# Mutating a minibinder against a DUF1311 domain-containing protein

The target is a DUF1311 domain-containing protein from Profundibacter amoris.

Target sequence: MLPEAGAVAAQELVFSMQATDACIADSGHEGNTEQCIGVSANLCMERTNGGQSTAGMVACMGAELEAWDQRLNAAYAELMAREKAEDKEMADLGSAAPKQSPALLDMQRKWIAYRDARCNYIGAQWGGGSGTGPAVQGCHMVMTGKLALFLQQMLTDY

Starting binder sequence: DLFQELMNMTFYELEEYMFREYKKARRKAEEKGEEFPIDTDELFDIIKAFWFYLKQEKKEEEAKQ

Structure prediction before any mutation:
Amino acid sequence: MLPEAGAVAAQELVFSMQATDACIADSGHEGNTEQCIGVSANLCMERTNGGQSTAGMVACMGAELEAWDQRLNAAYAELMAREKAEDKEMADLGSAAPKQSPALLDMQRKWIAYRDARCNYIGAQWGGGSGTGPAVQGCHMVMTGKLALFLQQMLTDY
Amino acid sequence: DLFQELMNMTFYELEEYMFREYKKARRKAEEKGEEFPIDTDELFDIIKAFWFYLKQEKKEEEAKQ
Repeated sequence: MLPEAGAVAAQELVFSMQATDACIADSGHEGNTEQCIGVSANLCMERTNGGQSTAGMVACMGAELEAWDQRLNAAYAELMAREKAEDKEMADLGSAAPKQSPALLDMQRKWIAYRDARCNYIGAQWGGGSGTGPAVQGCHMVMTGKLALFLQQMLTDY
Repeated sequence: DLFQELMNMTFYELEEYMFREYKKARRKAEEKGEEFPIDTDELFDIIKAFWFYLKQEKKEEEAKQ
């Protein structure tokens, strides 16, 4: 059996979200933490042997994308649990208030579909050339980071 | 200052910016009935080289502080 894909094209990445977290902390409450998306991938490209190749750039952006995906999923799960509890409390009180948790689920499902379509469109503009991979991966990284930050803010501010 | 903005871009931001400028330039050439001399593979090579150059310039700027 052939080894997993990592063994075939494996590149040991020098990757950490530390720079992203420092950028977010430095931004304070100025409301523009989205500018911090991509900074960890950049350092990964600079520090990783082969990080400035096309494959290295895709891998480094993929690592930051994975970190954002984990943060998004964690924030989503925590927010969903809170909103289900709030929805139950309102129902127990006989309230006709619209439910929060189905709206969150619907938003998430439509966001996934939109992300895939948008990033596919970005990739198609490169015409299948060597820039396609980095453009698609970067699109996924930025969109996922933005939603992760939004859901984290919903947990913190509301 | 555009150069300062470029030095502070992430790779993805620079790639997006240069791709937009490429499409504008290509469209102008097509409107004149001219062939544009750079394809997207050559563009990507230029983006990578420019990215490396900008990072070196930023490091040198930071070293002066």

All structures and binding outcomes here are computed predictions, not measurements.

## D41M

Binder D41, in helix 3, hydrogen-bonds to target S130 at both backbone and side chain. In the prediction, D41M seems to hurt binding. Methionine only grazes target G129 and S130, and the lost hydrogen bonds are the likely cost. The starting sequence remains the working design.

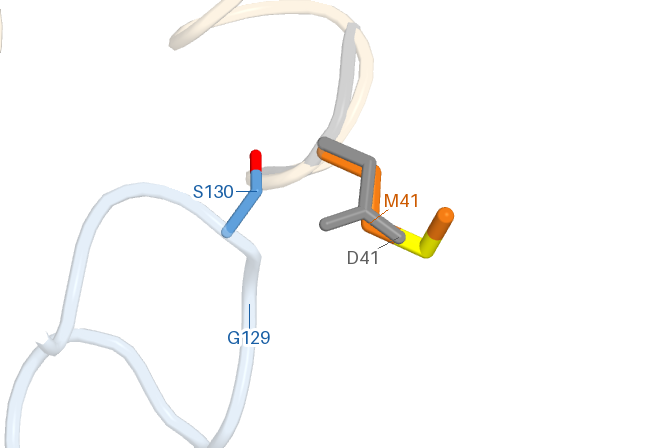
D41M beside target G129 and S130, with the old side chain gray, the new one orange and target residues blue. These views use one predicted model apiece and draw its polar contacts as dashes; some don't hold up in repeat predictions, and the text doesn't count them.

## F11W

Binder F11, in helix 2, rests on target M45 and M57 and makes a backbone hydrogen bond to N42. With F11W, the binder is predicted to bind about as before. Tryptophan keeps these contacts and reaches target M61. Binder T10 gains target V39, while binder F44 loses target T54. The site apparently accepts a larger ring without rewarding it, and F11 stays.

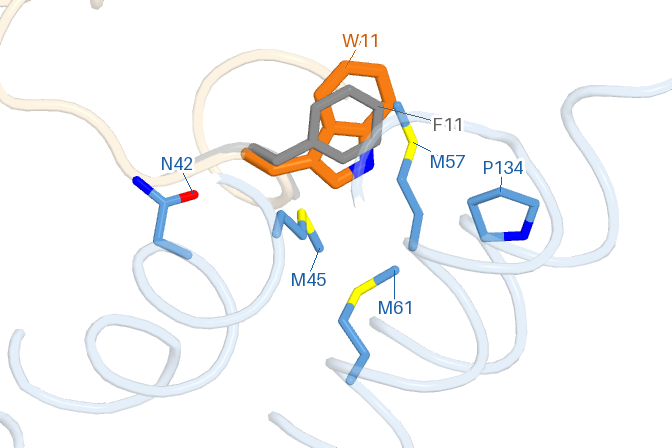
F11W among target N42, M45, M57 and M61.

## Y12F

Binder Y12, in helix 2, lies against target A135, G138, C139 and V142. Y12F has no appreciable predicted effect. Phenylalanine covers the same residues, and binder K48 gains a hydrogen bond to target T54. The hydroxyl seems dispensable at this stage, but Y12 is retained.

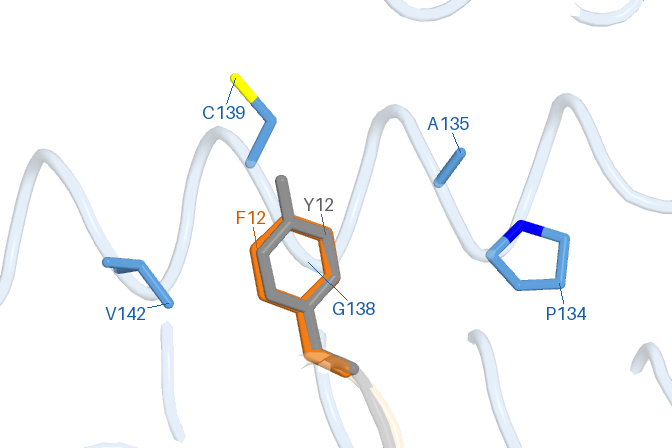
Y12F against target A135, G138, C139 and V142.

## F44L and K55R

In binder helix 3, F44 contacts target T54, W126, S130, G131 and P134, while K55 only brushes target E46. Swap in F44L and K55R and the result is a stronger predicted binder, which becomes the working design.

Leucine keeps only target S130 and G131, but arginine lies against target E46 and forms a salt bridge. Binder F11 also reaches target M61, and binder K48 hydrogen-bonds to target T54. The salt bridge is a plausible contributor, although neither mutation is tested alone.

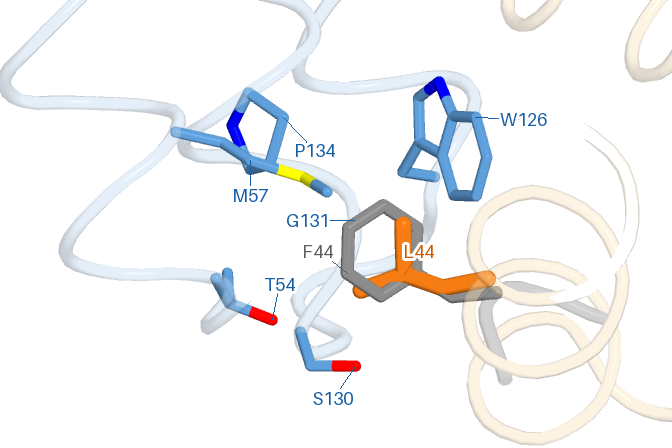
F44L with target T54, W126, S130, G131 and P134.

## T10Q

Binder T10, a loop residue, touches target G38 and N42. Placed in the working design, T10Q appears unfavorable to modelled binding. Glutamine hydrogen-bonds to target N42 and the Q35 backbone, and touches V39. However, binder Y12 loses target G138 and C139, and binder T40 loses its hydrogen bond to the target W126 backbone. The longer side chain may unseat the binder elsewhere. T10 stays.

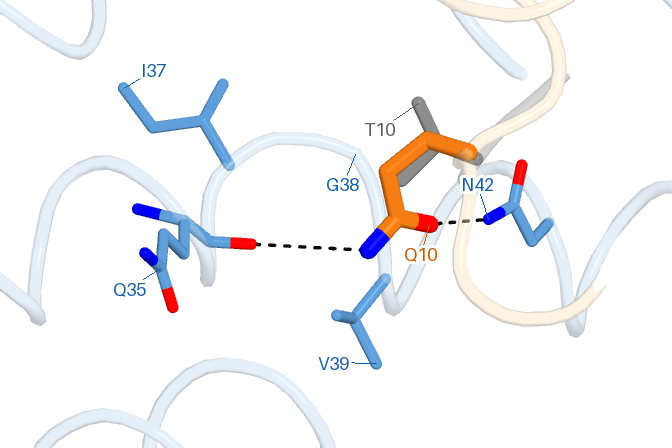
T10Q near target Q35, G38, V39 and N42.

## D41K

This variant puts a positive charge in place of binder D41, which hydrogen-bonds to target S130. D41K seems to weaken predicted binding and is dropped. Lysine scarcely reaches S130, and binder L44 shifts from target S130 to P134. As with methionine, the likely problem is the loss of a short, well-placed hydrogen-bond acceptor.

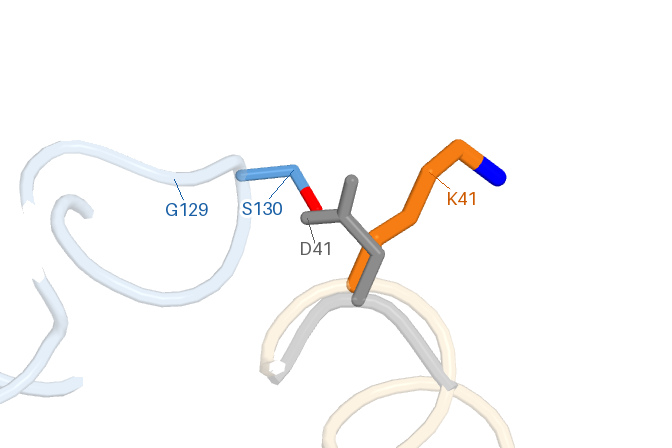
D41K beside target G129 and S130.

## F52W

Binder F52, in helix 3, sits against target Q52 and M57. Once F52W is in place, the binder is predicted to bind more tightly. Tryptophan keeps target Q52 and trades M57 for E46. Neighboring binder W51 gains a hydrogen bond to target N42 and contact with E46, while binder T10 loses target N42. The broader ring may fit this polar surface better. F52W joins the working design.

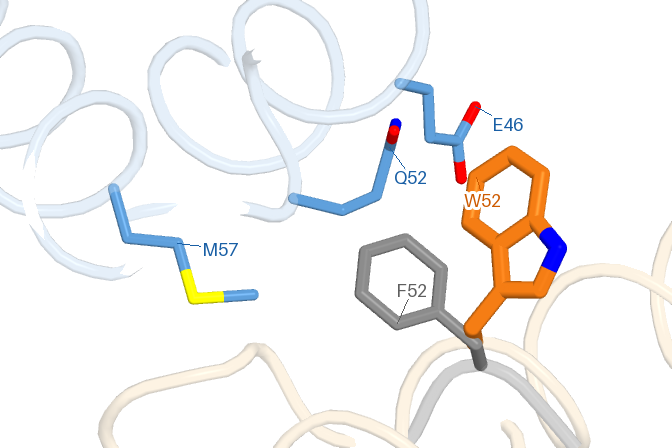
F52W with target E46, Q52 and M57.

## T10I and K59D

Binder T10 now touches target G38, and binder K59, in helix 3, just reaches target E46. Together, T10I and K59D are strongly unfavorable in the prediction, and neither is kept.

Isoleucine adds contact with target N42, while aspartate puts a negative charge near target E46. Binder W51 loses its hydrogen bond to target N42 and its contacts with M45 and E46. Charge repulsion is a plausible cause, but its share cannot be separated from that of T10I.

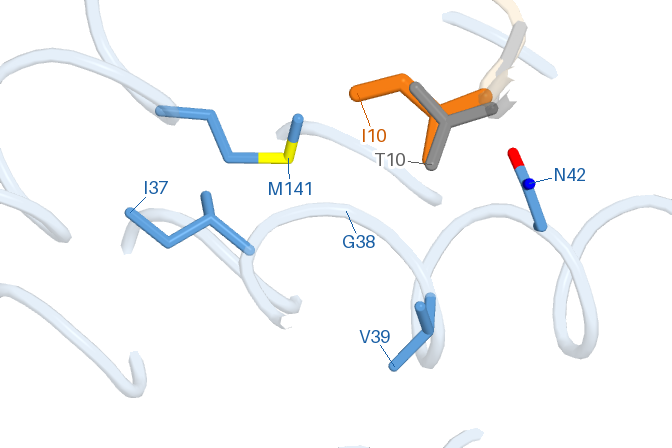
T10I near target I37, G38, V39 and N42.

## E15L

Binder E15, in helix 2, lies on target W126, P134 and A135. Swapping in E15L gives a stronger predicted binder, and the mutation is carried forward. Leucine touches the same nonpolar residues, probably sparing the cost of shielding a carboxylate from water.

Binder Y12 also gains a hydrogen bond to the target C139 backbone. The improvement comes even though binder W51 loses its hydrogen bond to target N42, and both W51 and R55 of the binder lose packing against target E46.

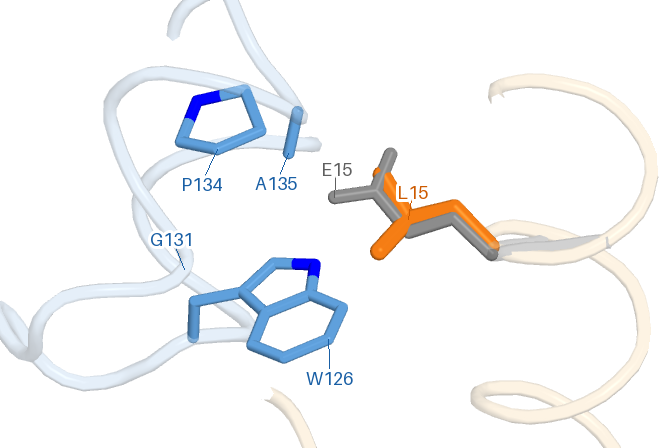
E15L against target W126, P134 and A135.

## K23Q

Binder K23, in helix 2, hydrogen-bonds to target Q125. In the working design, K23Q appears inconsequential for predicted binding. Glutamine makes only a glancing contact with Q125, suggesting that the hydrogen bond contributes little. K23 stays.

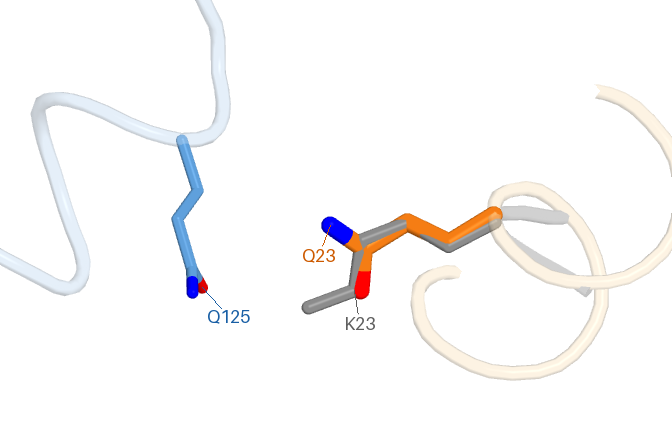
K23Q beside target Q125.

## L15F

Binder L15 covers target W126, P134 and A135. L15F seems not to matter for modelled binding. The ring covers the same patch, and binder W51 regains its hydrogen bond to target N42 and contact with E46. Binder Y12 trades packing on target A135 for a bond to its backbone, and binder L44 loses target G131. Either hydrophobic side chain apparently suits the patch, and L15 stays.

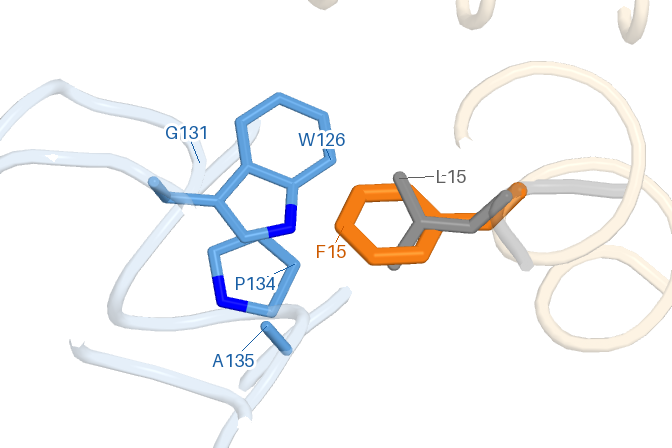
L15F against target W126, G131, P134 and A135.

## E13Q

Binder E13, in helix 2, has no consistent contact with the target. With E13Q, the binder is expected to bind much as before. Glutamine only skims target Q35, probably too lightly to matter, and the mutation is not kept.

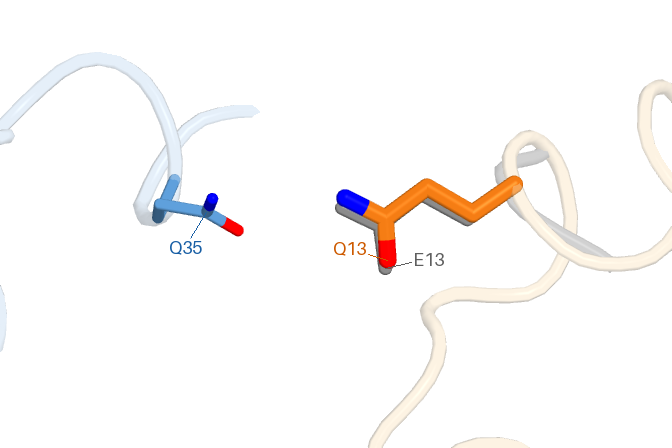
E13Q near target Q35.

## E13D

This variant keeps the charge of binder E13 and shortens a side chain that has no stable target partner. E13D has essentially no computed effect. Aspartate also makes no lasting contact, consistent with a peripheral position. E13 stays.

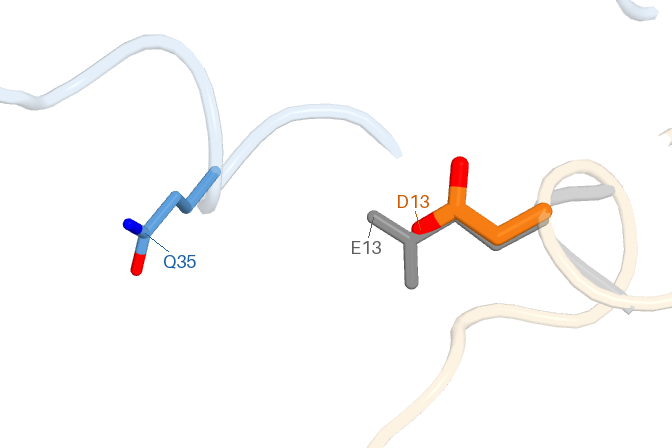
E13D shown with target Q35.

## F11L

Binder F11 now nestles against target M45, M57 and M61. Swap in F11L and the design ends up a weaker predicted binder, so F11 stays. Leucine keeps the backbone hydrogen bond to target N42 and touches M45 and M57 but not M61. Binder W51 also loses target M57. A flat aromatic ring may fit these methionines better than a branched side chain.

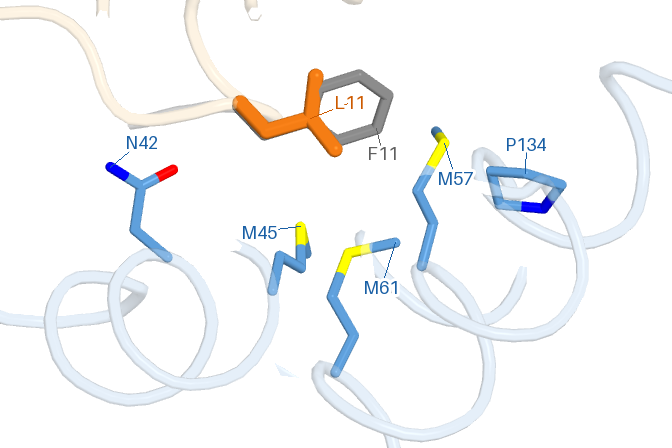
F11L among target N42, M45, M57 and M61.

## K23R

Binder K23, the hydrogen-bond partner of target Q125, becomes arginine. K23R seems to leave the predicted binding of the working design unchanged. Arginine keeps the bond and adds packing against Q125, again suggesting that this contact carries little weight. K23 is retained.

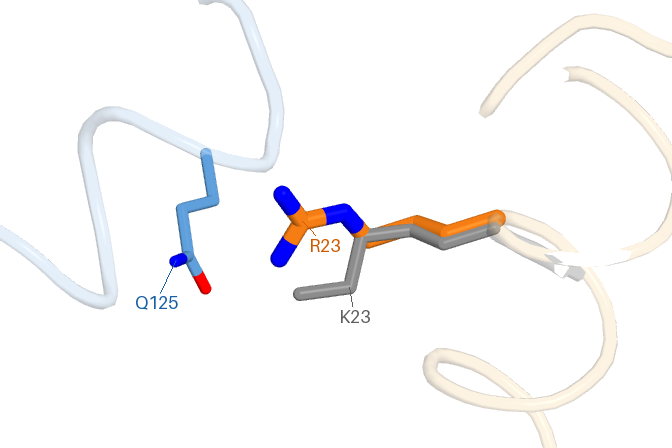
K23R beside target Q125.

## K59Q

Binder K59 makes only marginal contact with target E46. K59Q seems to make no difference to predicted binding and is not adopted. Glutamine touches E46 just as lightly. A positive charge therefore looks unnecessary here, though a negative one may still be harmful.

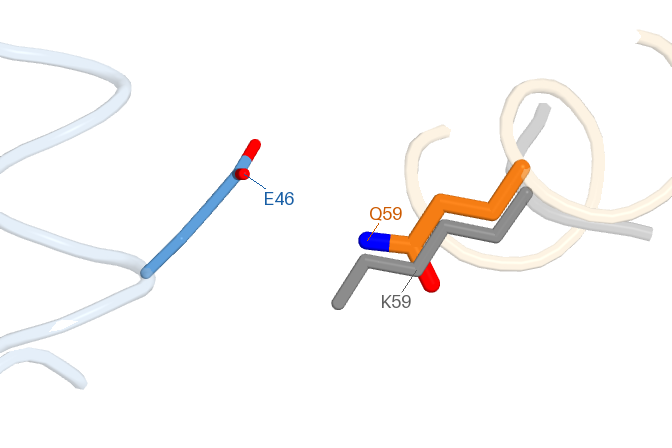
K59Q near target E46.

## F11V and W51Y

Binder F11 contacts target M45, M57 and M61, and binder W51, in helix 3, contacts target N42, M45 and M57. With F11V and W51Y, the binder is predicted to bind more loosely, and both are dropped.

Valine keeps the backbone hydrogen bond to target N42 but touches only M45 among the methionines. Tyrosine hydrogen-bonds to target N42 but loses tryptophan's packing. Poorer coverage of the methionines probably explains the result, although neither mutation is isolated.

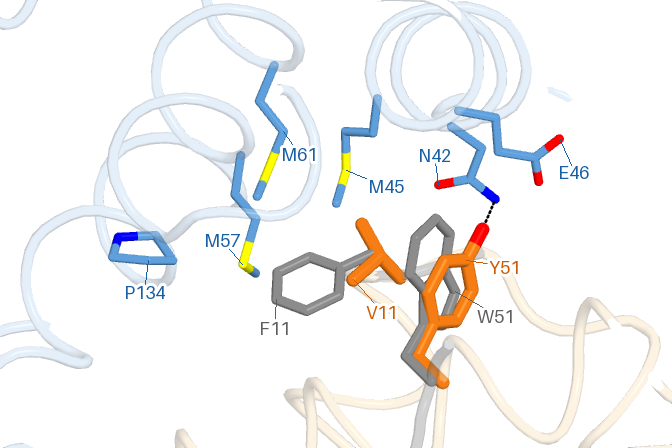
F11V and W51Y with target N42, M45, E46, M57 and M61.

## F11H

This variant replaces binder F11 with a smaller, more polar ring at its site on target M45, M57 and M61. F11H has little predicted effect, and F11 stays. Histidine keeps the backbone bond to target N42 and contacts M45 and M57. Among other shifts, binder W51 trades target M57 for E46 and a bond to N42, while binder Y12 and L15 lose target C139 and P134, respectively.

Histidine and leucine both lose target M61, so that contact does not explain their different outcomes. Aromatic shape is the better inference.

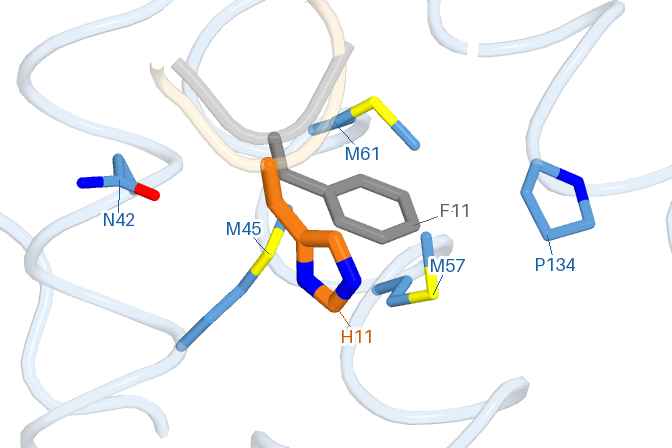
F11H among target N42, M45, M57, M61 and P134.

## The final design and what the target favors

The best design carries F44L, K55R, F52W and E15L. It is predicted to bind far better than the starting design, with a confidently modelled interface.

Final binder sequence: DLFQELMNMTFYELLEYMFREYKKARRKAEEKGEEFPIDTDELLDIIKAFWWYLRQEKKEEEAKQ

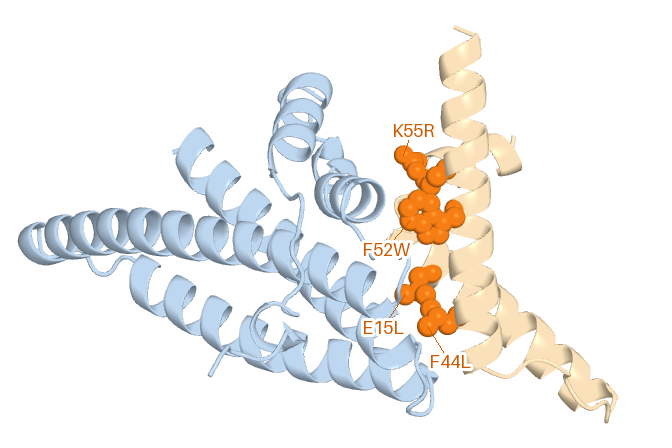
The final complex, with the target pale blue, the binder pale orange and side chains that differ from the start as orange spheres.

The predictions favor a largely hydrophobic face across binder helices 2 and 3. Position 11 needs an aromatic ring against target M45 and M57, with binder W51 alongside. Position 12 accepts tyrosine or phenylalanine against target A135, G138, C139 and V142. Position 15 prefers leucine or phenylalanine to glutamate over target W126, P134 and A135. Binder F19, T40 and L43 also surround target W126, but their preferences are untested. At position 52, tryptophan is favored over phenylalanine beside target E46 and Q52.

Among polar contacts, the predictions most clearly favor binder D41 bonded to target S130. Binder R55, salt-bridged to target E46, is favored together with the smaller L44. Binder positions 13 and 23 tolerate the polar substitutions tried, and position 59 tolerates glutamine.

The predictions argue against methionine or lysine at binder position 41, aliphatic side chains at 11 and glutamine at 10. An acidic residue at 59, near target E46, also looks best avoided, though that evidence comes only from its pairing with T10I.